# Side-chain swaps in a nanobody against a RelE/ParE family toxin

A lone tryptophan on a strand borders the mostly helical site examined here, where aliphatic side chains lie among arginines and glutamates. The target is a bacterial RelE/ParE family toxin from a type II toxin-antitoxin system, and the binder is a nanobody.

Target sequence: MMRVLWSRRAQRDVRRILEFLRDRNPLAAVAVAESLVAAGNALARMPMRYPERGDGYREMVVSRYHYIVRYELLADPDDKKRLAVGILSVWHPAQDRL

Starting nanobody: EVQLVESGGGLVQAGGSLRLFCAASGFTLSGFFMAWLRQAPGKRREWVALILPFGATIYADSVKDRFTISRDNAKNTVSLQMNSLKPEDTAIYFCARFRNAEPDLWGQGTQVTVSS

Predicted complex (target, then binder):
């Protein structure tokens, strides 16, 4: 299984989503955040199954909540003979209208 | 055996500080959402702080800027640094593991008492 690395940006995105949803429904907010982290970490298996965009990154849609996880494949910083998954960002197409 | 054990509670004067610890055994806590909750006498258990697997943290408004949750993966512990303590912080403090968006494992709690 590939190592999954969460960028500082991606970590902040999940925190911001959790904070945004917490004020509306705290239990649902934890559920959404947990699902996003689990979906990102699941990219450790078969990370090439989602489409590559034209600028070298890939996008996974978390269909239950319609969030987009943007990620790339890169050399594992601890073992350059192996690939790792880098989670670049997490966002919702309509989150700035909520 | 899978357990969480809280420690570090005690009596402290208002304005003082205390550091709580939560030790996990039987599982690796780094992969879980971990939380501190508290329960004051006659009150329902309330959420205090949450830490995500990669280290992002969220706080209840009543403790924001005074409390800091952190994780030590090498020691398999979560801690709660509590500064500027108030009598209203008096409670039993619980460490919890979340699975499927629900707390599924609790410690027995550690008492924090803040005197005026």
């Amino acid at each position: 299984m590939m190592r999954v690395l969460w960028s500082r940006r991606a970590q902040r995105d999940v925190r911001r989503i959790l904070e945004f949803l917490r004020d509306r429904n705290p239990l649902a907010a934890v559920a959404v955040a947990e699902s996003l982290v689990a979906a990102g970490n699941a990219l450790a298996r078969m990370p090439m199954r989602y489409p590559e965009r034209g600028d070298g990154y890939r996008e996974m849609v978390v269909s239950r909540y319609h969030y987009i996880v943007r990620y790339e494949l890169l050399a594992d910083p601890d073992d350059k003979k192996r690939l790792a998954v880098g989670i670049l960002s997490v966002w919702h197409p309509a989150q700035d209208r909520l | 055996e899978v357990q969480l054990v809280e420690s570090g509670g005690g009596l402290v004067q208002a304005g003082g500080s205390l550091r709580l610890f939560c030790a996990a055994s039987g599982f690796t806590l780094s992969g879980f959402f971990m939380a501190w909750l508290r329960q004051a006498p006659g009150k329902r258990r309330e959420w205090v702080a949450l830490i995500l697997p990669f280290g992002a943290t969220i706080y209840a408004d009543s403790v924001k800027d005074r409390f800091t949750i952190s994780r030590d993966n090498a020691k398999n512990t979560v801690s709660l640094q509590m500064n500027s303590l108030k009598p209203e912080d008096t409670a039993i403090y619980f460490c919890a593991r979340f699975r499927n968006a629900e707390p599924d494992l609790w410690g027995q709690g550690t008492q924090v008492t803040v005197s005026s």

All structures and binding outcomes here come from computation, and none is measured. Numbering is sequential along each chain and follows no antibody scheme. Each step makes one or two swaps in the running best nanobody, initially the starting design.

Step 1. Phe98Trp enlarges a CDR3 residue that rests on target Val30. The variant is predicted to be a much better binder and becomes the running best. The pose shifts, with Trp98 lying against target Leu27, binder Trp47 against target Pro26 and Leu27, and binder Phe33 picking up target Val30. This broader nonpolar cover appears to outweigh the loss of a salt bridge and a hydrogen bond to target Arg22.

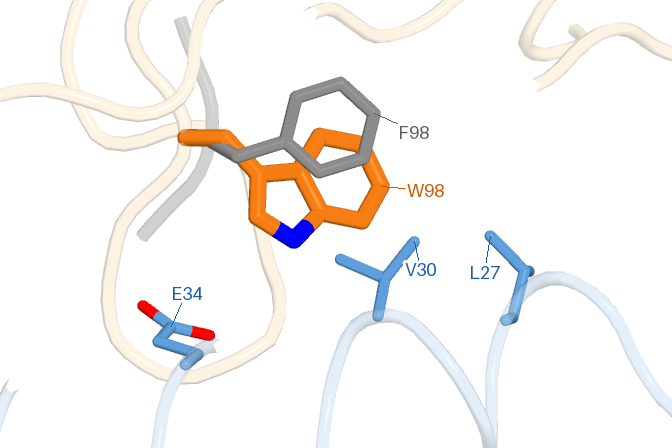
Phe98Trp near target Leu27, Val30 and Glu34, with the old side chain gray, the new one orange and target residues blue. Only one of the repeated predictions is pictured each time, with dashes for its possible hydrogen bonds; only those that persist from model to model count as bonds in the text.

Step 2. Leu50Val and Phe54Val shrink two CDR2 residues, the first touching target Val30 and the second target Trp6, Gln11 and Val14. The predicted interface is far worse than that of the running best, and both swaps are dropped. No reliable pose emerges. Valine may be too short to bridge to the target, but the two positions cannot be judged separately.

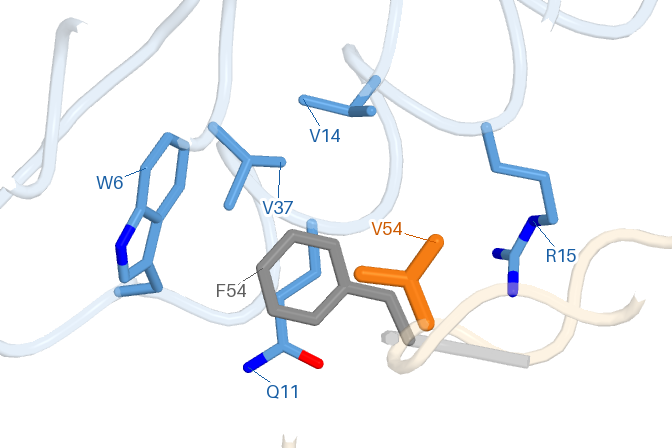
Phe54Val with target Trp6, Gln11, Val14, Arg15 and Val37.

Step 3. Ala101Arg lengthens a CDR3 residue that forms a backbone hydrogen bond to target Glu34. In the modelled complex, the variant binds about as favorably as the running best, which stays in place. Arg101 keeps that bond, touches target Ala31 and hydrogen bonds to target Tyr65. It also approaches target Arg64, where repulsion between like charges may cancel the gains.

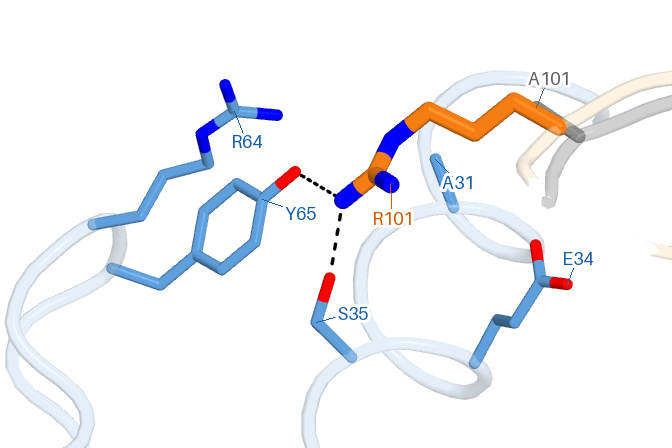
Ala101Arg with target Ala31, Glu34, Ser35, Arg64 and Tyr65.

Step 4. Phe54Pro removes the CDR2 ring that meets target Trp6, Gln11 and Val14, while Arg99Tyr replaces a CDR3 residue that only grazes target Glu34. Relative to the running best, predicted binding deteriorates sharply, and neither swap is kept. The model finds no dependable placement. Proline gives up aromatic surface and constrains the loop, a plausible cause, although Tyr99 may contribute.

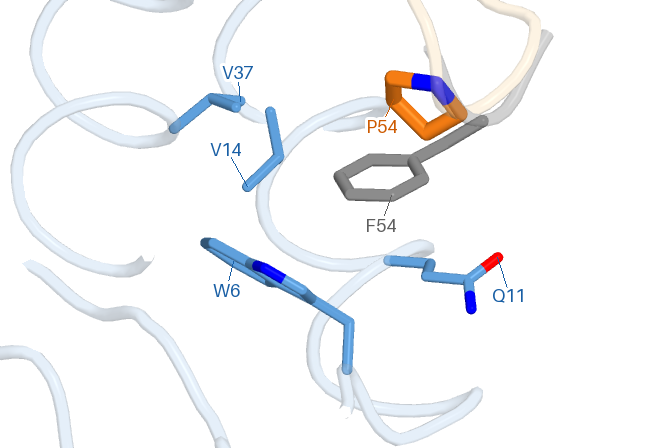
Phe54Pro overlaid on the earlier pose, with target Trp6, Gln11, Val14 and Val37.

Step 5. Phe33Ala trims a CDR1 ring that covers target Val30, Ala33, Glu34 and Val37, and Trp98Tyr alters the CDR3 contact with target Leu27. The model makes this a much worse binder, and it is set aside. Ala33 of the binder makes no stable contact, Tyr98 moves to target Val30, and binder Trp47 leaves target Pro26 and Leu27. Either swap could account for the loss, since both reduce nonpolar surface.

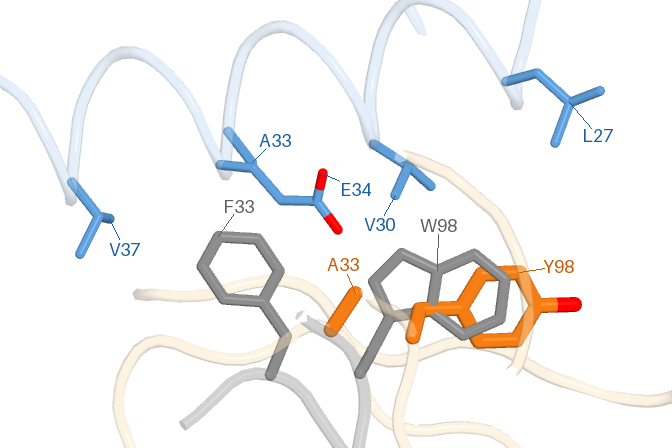
Phe33Ala and Trp98Tyr with target Leu27, Val30, Ala33, Glu34 and Val37.

Step 6. Ile58Trp places a large ring at a CDR2 position touching target Arg22, Pro26 and Val30. The computed interface falls well short of the running best, so Ile58 stays. Trp58 lies against target Leu18, Glu19 and Arg22 in a shifted pose, and binder Trp47 and Phe33 lose target Leu27 and Val30, respectively. The indole seems too bulky for the arrangement reached in step 1.

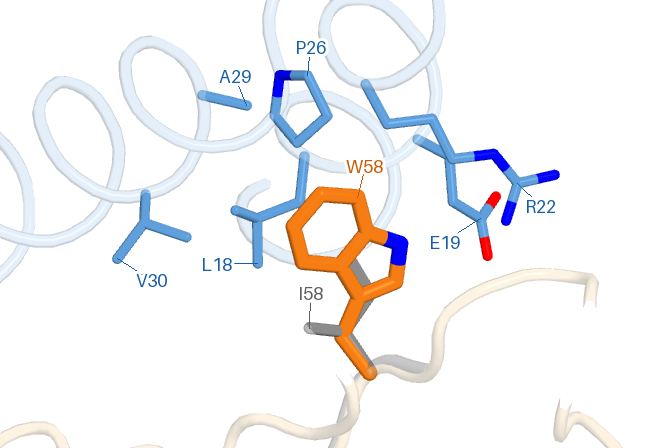
Ile58Trp with the old binder overlaid on the new pose, showing target Leu18, Glu19, Arg22, Pro26, Ala29 and Val30.

Step 7. Thr57Ser in CDR2 accompanies Ala101Arg in CDR3, where the old residues form backbone hydrogen bonds to target Arg22 and Glu34, respectively. The modelled variant binds more favorably and becomes the running best. Both bonds persist, Arg101 repeats its contacts from step 3, and binder Phe54 gains packing against target Arg15. Because Arg101 alone is about neutral, the gain probably requires Ser57, alone or in combination. Removing a methyl group may let CDR2 settle closer.

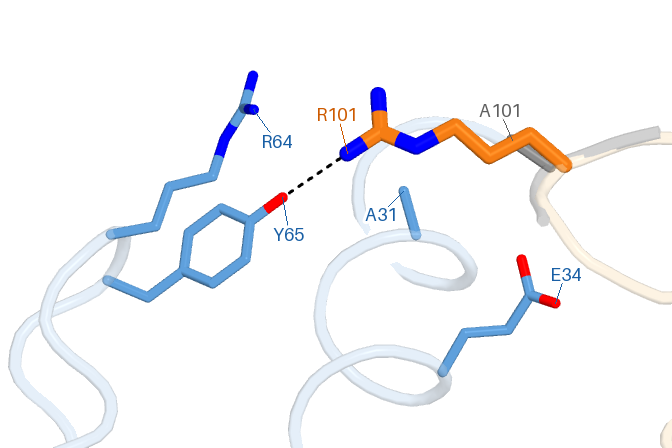
Ala101Arg with target Ala31, Glu34, Arg64 and Tyr65.

Step 8. Phe33Leu exchanges the CDR1 ring over target Val30, Ala33, Glu34 and Val37 for a branched aliphatic group. Predicted binding deteriorates greatly, and the running best stands. No trustworthy pose is obtained. Leucine is also nonpolar, so this single swap suggests that the size and flat shape of phenylalanine matter.

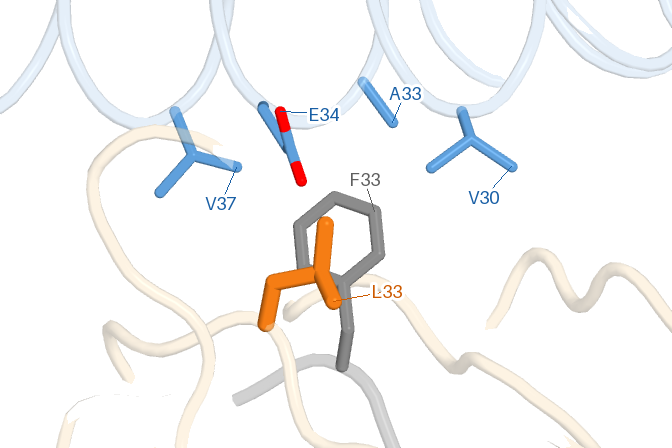
Phe33Leu with target Val30, Ala33, Glu34 and Val37.

Step 9. Ser57Asn in CDR2 and Asn100Asp in CDR3 change residues with backbone hydrogen bonds to target Arg22 and Glu34, respectively. The variant is expected to be a worse binder and is not kept. Both bonds survive, so the contacts do not explain the decline. A negative charge near target Glu34 is one possible cause, but the swaps are not separated.

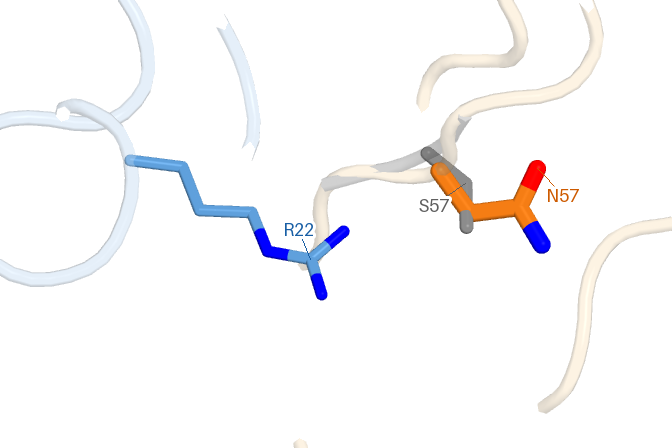
Ser57Asn beside target Arg22.

Step 10. Ala56Val adds bulk to a CDR2 residue touching target Arg15. The predicted interface is worse than that of the running best, and alanine stays. Val56 reaches target Arg15, Leu18 and Arg22, and binder Trp98 and Arg101 gain polar contacts with target Glu34. However, binder Trp47, Leu50 and Phe54 lose packing on target Pro26, Val30 and Arg15, respectively. The branched side chain may gain its contacts by displacing more useful ones.

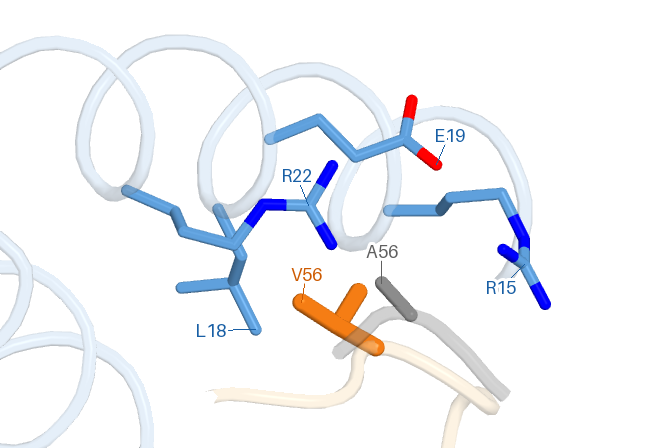
Ala56Val with target Arg15, Leu18, Glu19 and Arg22.

Step 11. Phe54Pro and Ala56Val alter CDR2 together. Both old residues touch target Arg15, and Phe54 also forms a backbone hydrogen bond to it and covers target Trp6, Gln11, Val14 and Val37. In the model, the variant binds far less favorably and is discarded. It has no reliable pose, whereas Val56 alone retains one, which points to the loss of Phe54 as the added harm.

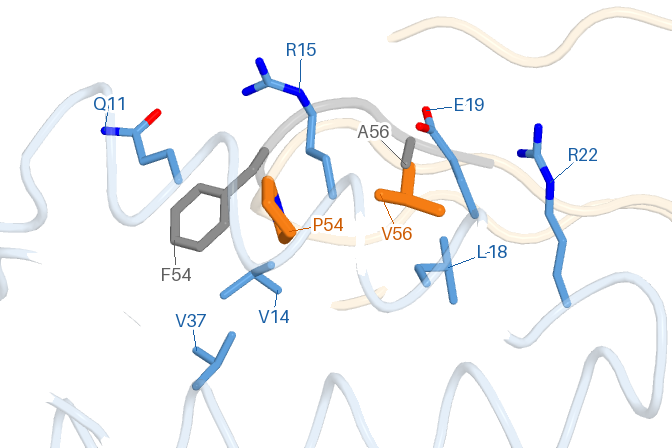
Phe54Pro and Ala56Val overlaid on the earlier pose, with target Gln11, Val14, Arg15, Leu18, Glu19, Arg22 and Val37.

Step 12. Leu52His puts a polar ring at a CDR2 position that contacts target Leu18 and Ala33. Computed binding deteriorates markedly, leaving the running best unchanged. His52 touches target Val14 and Leu18, while binder Phe33 gains target Leu18 and loses target Val37. Both the polarity and the shape of the ring may suit this aliphatic patch poorly.

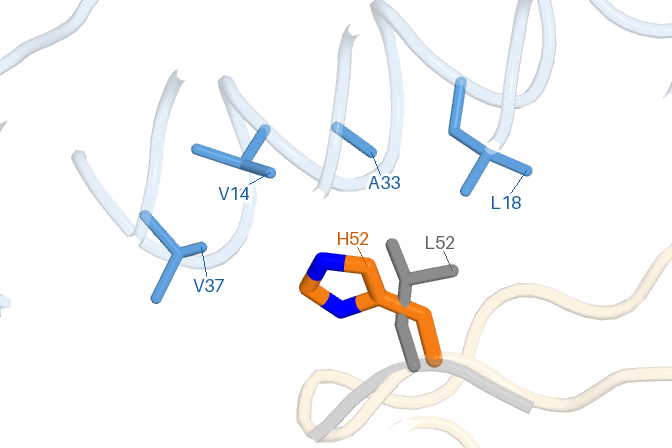
Leu52His with target Val14, Leu18, Ala33 and Val37.

Step 13. Gly31Asp adds charge at a CDR1 position with no stable target contact, and Ala56Val enlarges the CDR2 residue on target Arg15. The prediction is a worse binder, and neither swap is carried forward. Asp31 stays clear of the target, and Val56 again spreads to target Leu18 and Arg22. Binder Phe54 loses packing on target Arg15, and binder Phe33 loses target Val30 and Val37. The outcome resembles step 10, so Val56 may be sufficient to explain it.

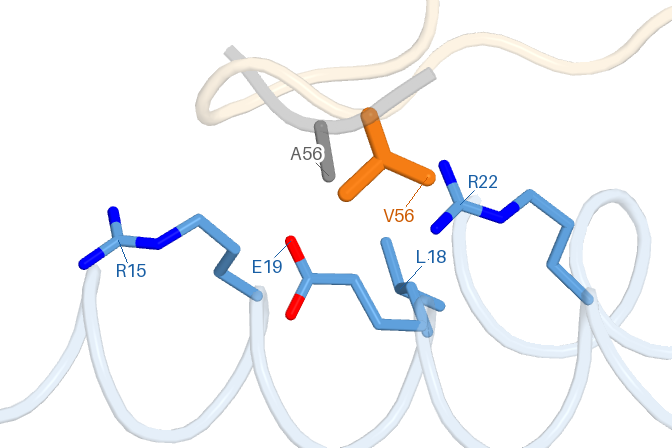
Ala56Val with target Arg15, Leu18, Glu19 and Arg22.

Step 14. Phe33Tyr adds a hydroxyl to the CDR1 ring on target Val30, Ala33, Glu34 and Val37, and Gly55Asp changes a CDR2 residue that just brushes target Arg15. The modelled interface is far worse than that of the running best, and both swaps are dropped. The pose cannot be assigned with confidence. Burying a hydroxyl or removing a flexible loop glycine could each be responsible.

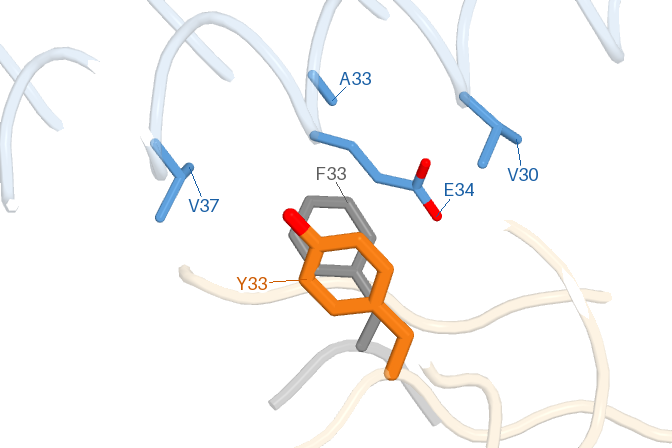
Phe33Tyr with target Val30, Ala33, Glu34 and Val37.

Step 15. Leu52Phe introduces a nonpolar ring at the CDR2 contact with target Leu18 and Ala33. The variant is computed to bind much less favorably and is not retained. Phe52 touches target Val14, Arg15 and Leu18, but binder Phe54 loses packing on target Arg15, and binder Arg101 loses its bond to target Tyr65. Together with step 12, this suggests that a ring fits poorly here regardless of polarity.

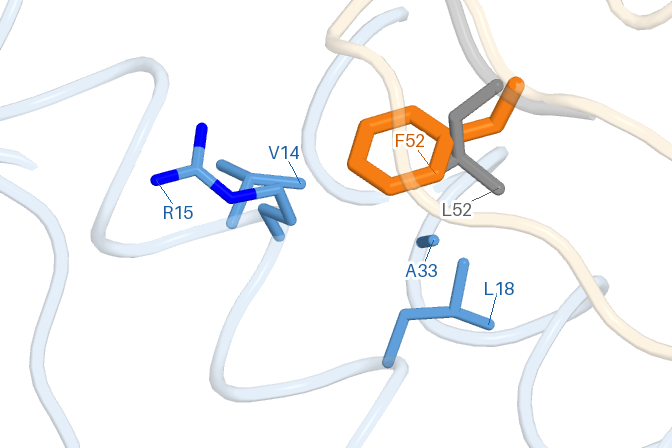
Leu52Phe with target Val14, Arg15, Leu18 and Ala33.

Step 16. Leu52Ile moves the branch point of the same CDR2 side chain on target Leu18 and Ala33. Predicted binding improves, and the variant becomes the running best. Ile52 keeps target Leu18 and trades target Ala33 for Arg15, with no losses elsewhere. Phe52 also reaches that arginine, so the advantage probably lies in a compact shape that leaves neighboring contacts intact.

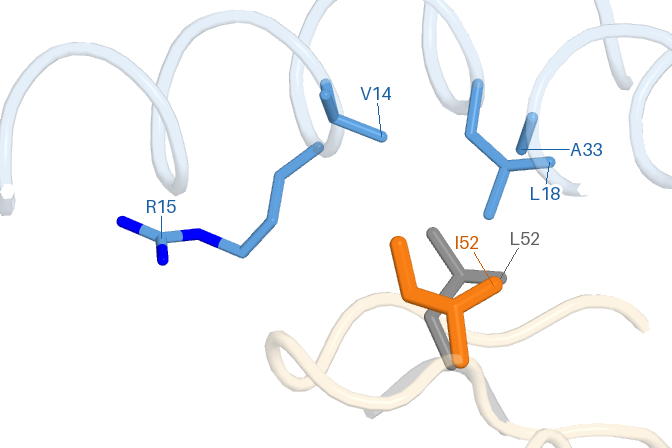
Leu52Ile with target Val14, Arg15, Leu18 and Ala33.

Step 17. Phe33Trp enlarges the CDR1 ring on target Val30, Ala33, Glu34 and Val37. This is predicted to be a much worse binder, so Phe33 stays. Trp33 holds only target Ala33 and Glu34. Binder Ile52 and Phe54 lose packing on target Arg15, and binder Trp98 trades target Leu27 for a hydrogen bond to target Glu34. The larger ring appears to disturb the fit on both sides.

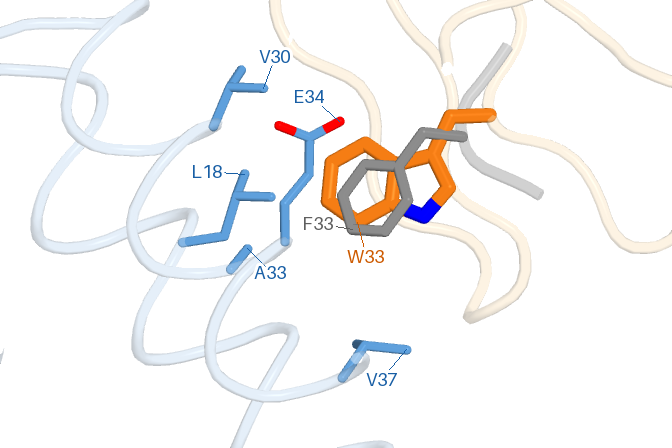
Phe33Trp with target Leu18, Val30, Ala33, Glu34 and Val37.

Step 18. Phe33Leu changes the CDR1 contact with target Val30, Ala33, Glu34 and Val37, and Ala56Val changes the CDR2 contact with target Arg15. The predicted interface is far worse than that of the running best, and the pair is rejected. In a shifted pose, Leu33 misses both target valines and Val56 touches target Gln11 and Arg15. Binder Ile52 loses target Arg15 and Leu18, and binder Trp47 leaves target Leu27. Each swap is unfavorable alone, so both probably contribute.

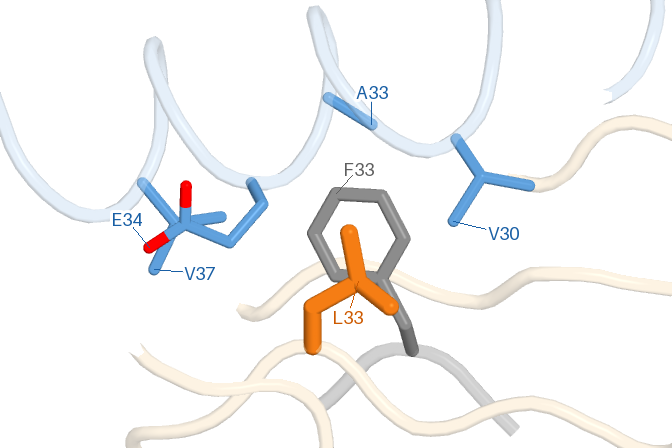
Phe33Leu with target Val30, Ala33, Glu34 and Val37.

The best design overall comes from step 16 and carries Leu52Ile, Thr57Ser, Phe98Trp and Ala101Arg. Its interface is modelled with confidence, and its predicted binding is far better than that of the starting nanobody.

Final nanobody: EVQLVESGGGLVQAGGSLRLFCAASGFTLSGFFMAWLRQAPGKRREWVALIIPFGASIYADSVKDRFTISRDNAKNTVSLQMNSLKPEDTAIYFCARWRNREPDLWGQGTQVTVSS

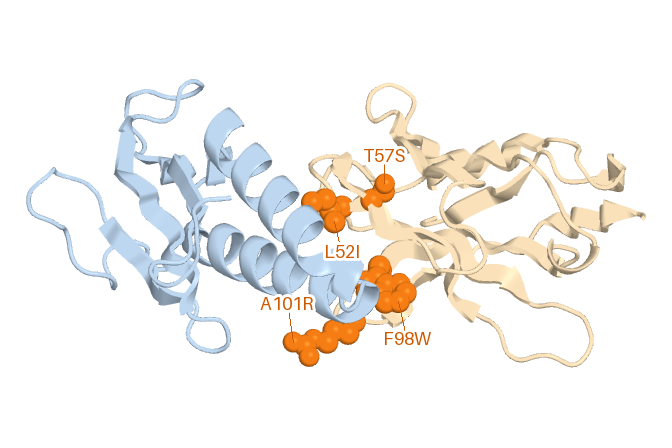
The final complex, with the target pale blue, the binder pale orange and side chains that differ from the start as orange spheres.

For this target, the predictions favor three aromatic anchors with closely fitted aliphatic residues between them. Binder Phe33 covers target Val30, Ala33, Glu34 and Val37, and neither leucine nor tryptophan substitutes for it. Binder Phe54 spans target Trp6, Gln11, Val14, Arg15 and Val37, although its importance is inferred only from paired swaps. Binder Trp98, alongside framework Trp47, covers target Leu27. Between these anchors, the models prefer isoleucine at binder position 52 against target Arg15 and Leu18, isoleucine over tryptophan at 58, and a small alanine at 56, with Leu50 retained against target Val30.

The hydrogen bonds from binder positions 57, 100 and 101 to target Arg22 and Glu34 involve the backbone and survive the side-chain changes tried. Ser57 with Arg101 is the favored combination, though the arginine offers no clear benefit alone. The predictions argue against resizing the ring at binder position 33, removing the one at 54, placing rings at 52 or 58, and using valine at 56, where added local contacts come at the expense of the surrounding fit.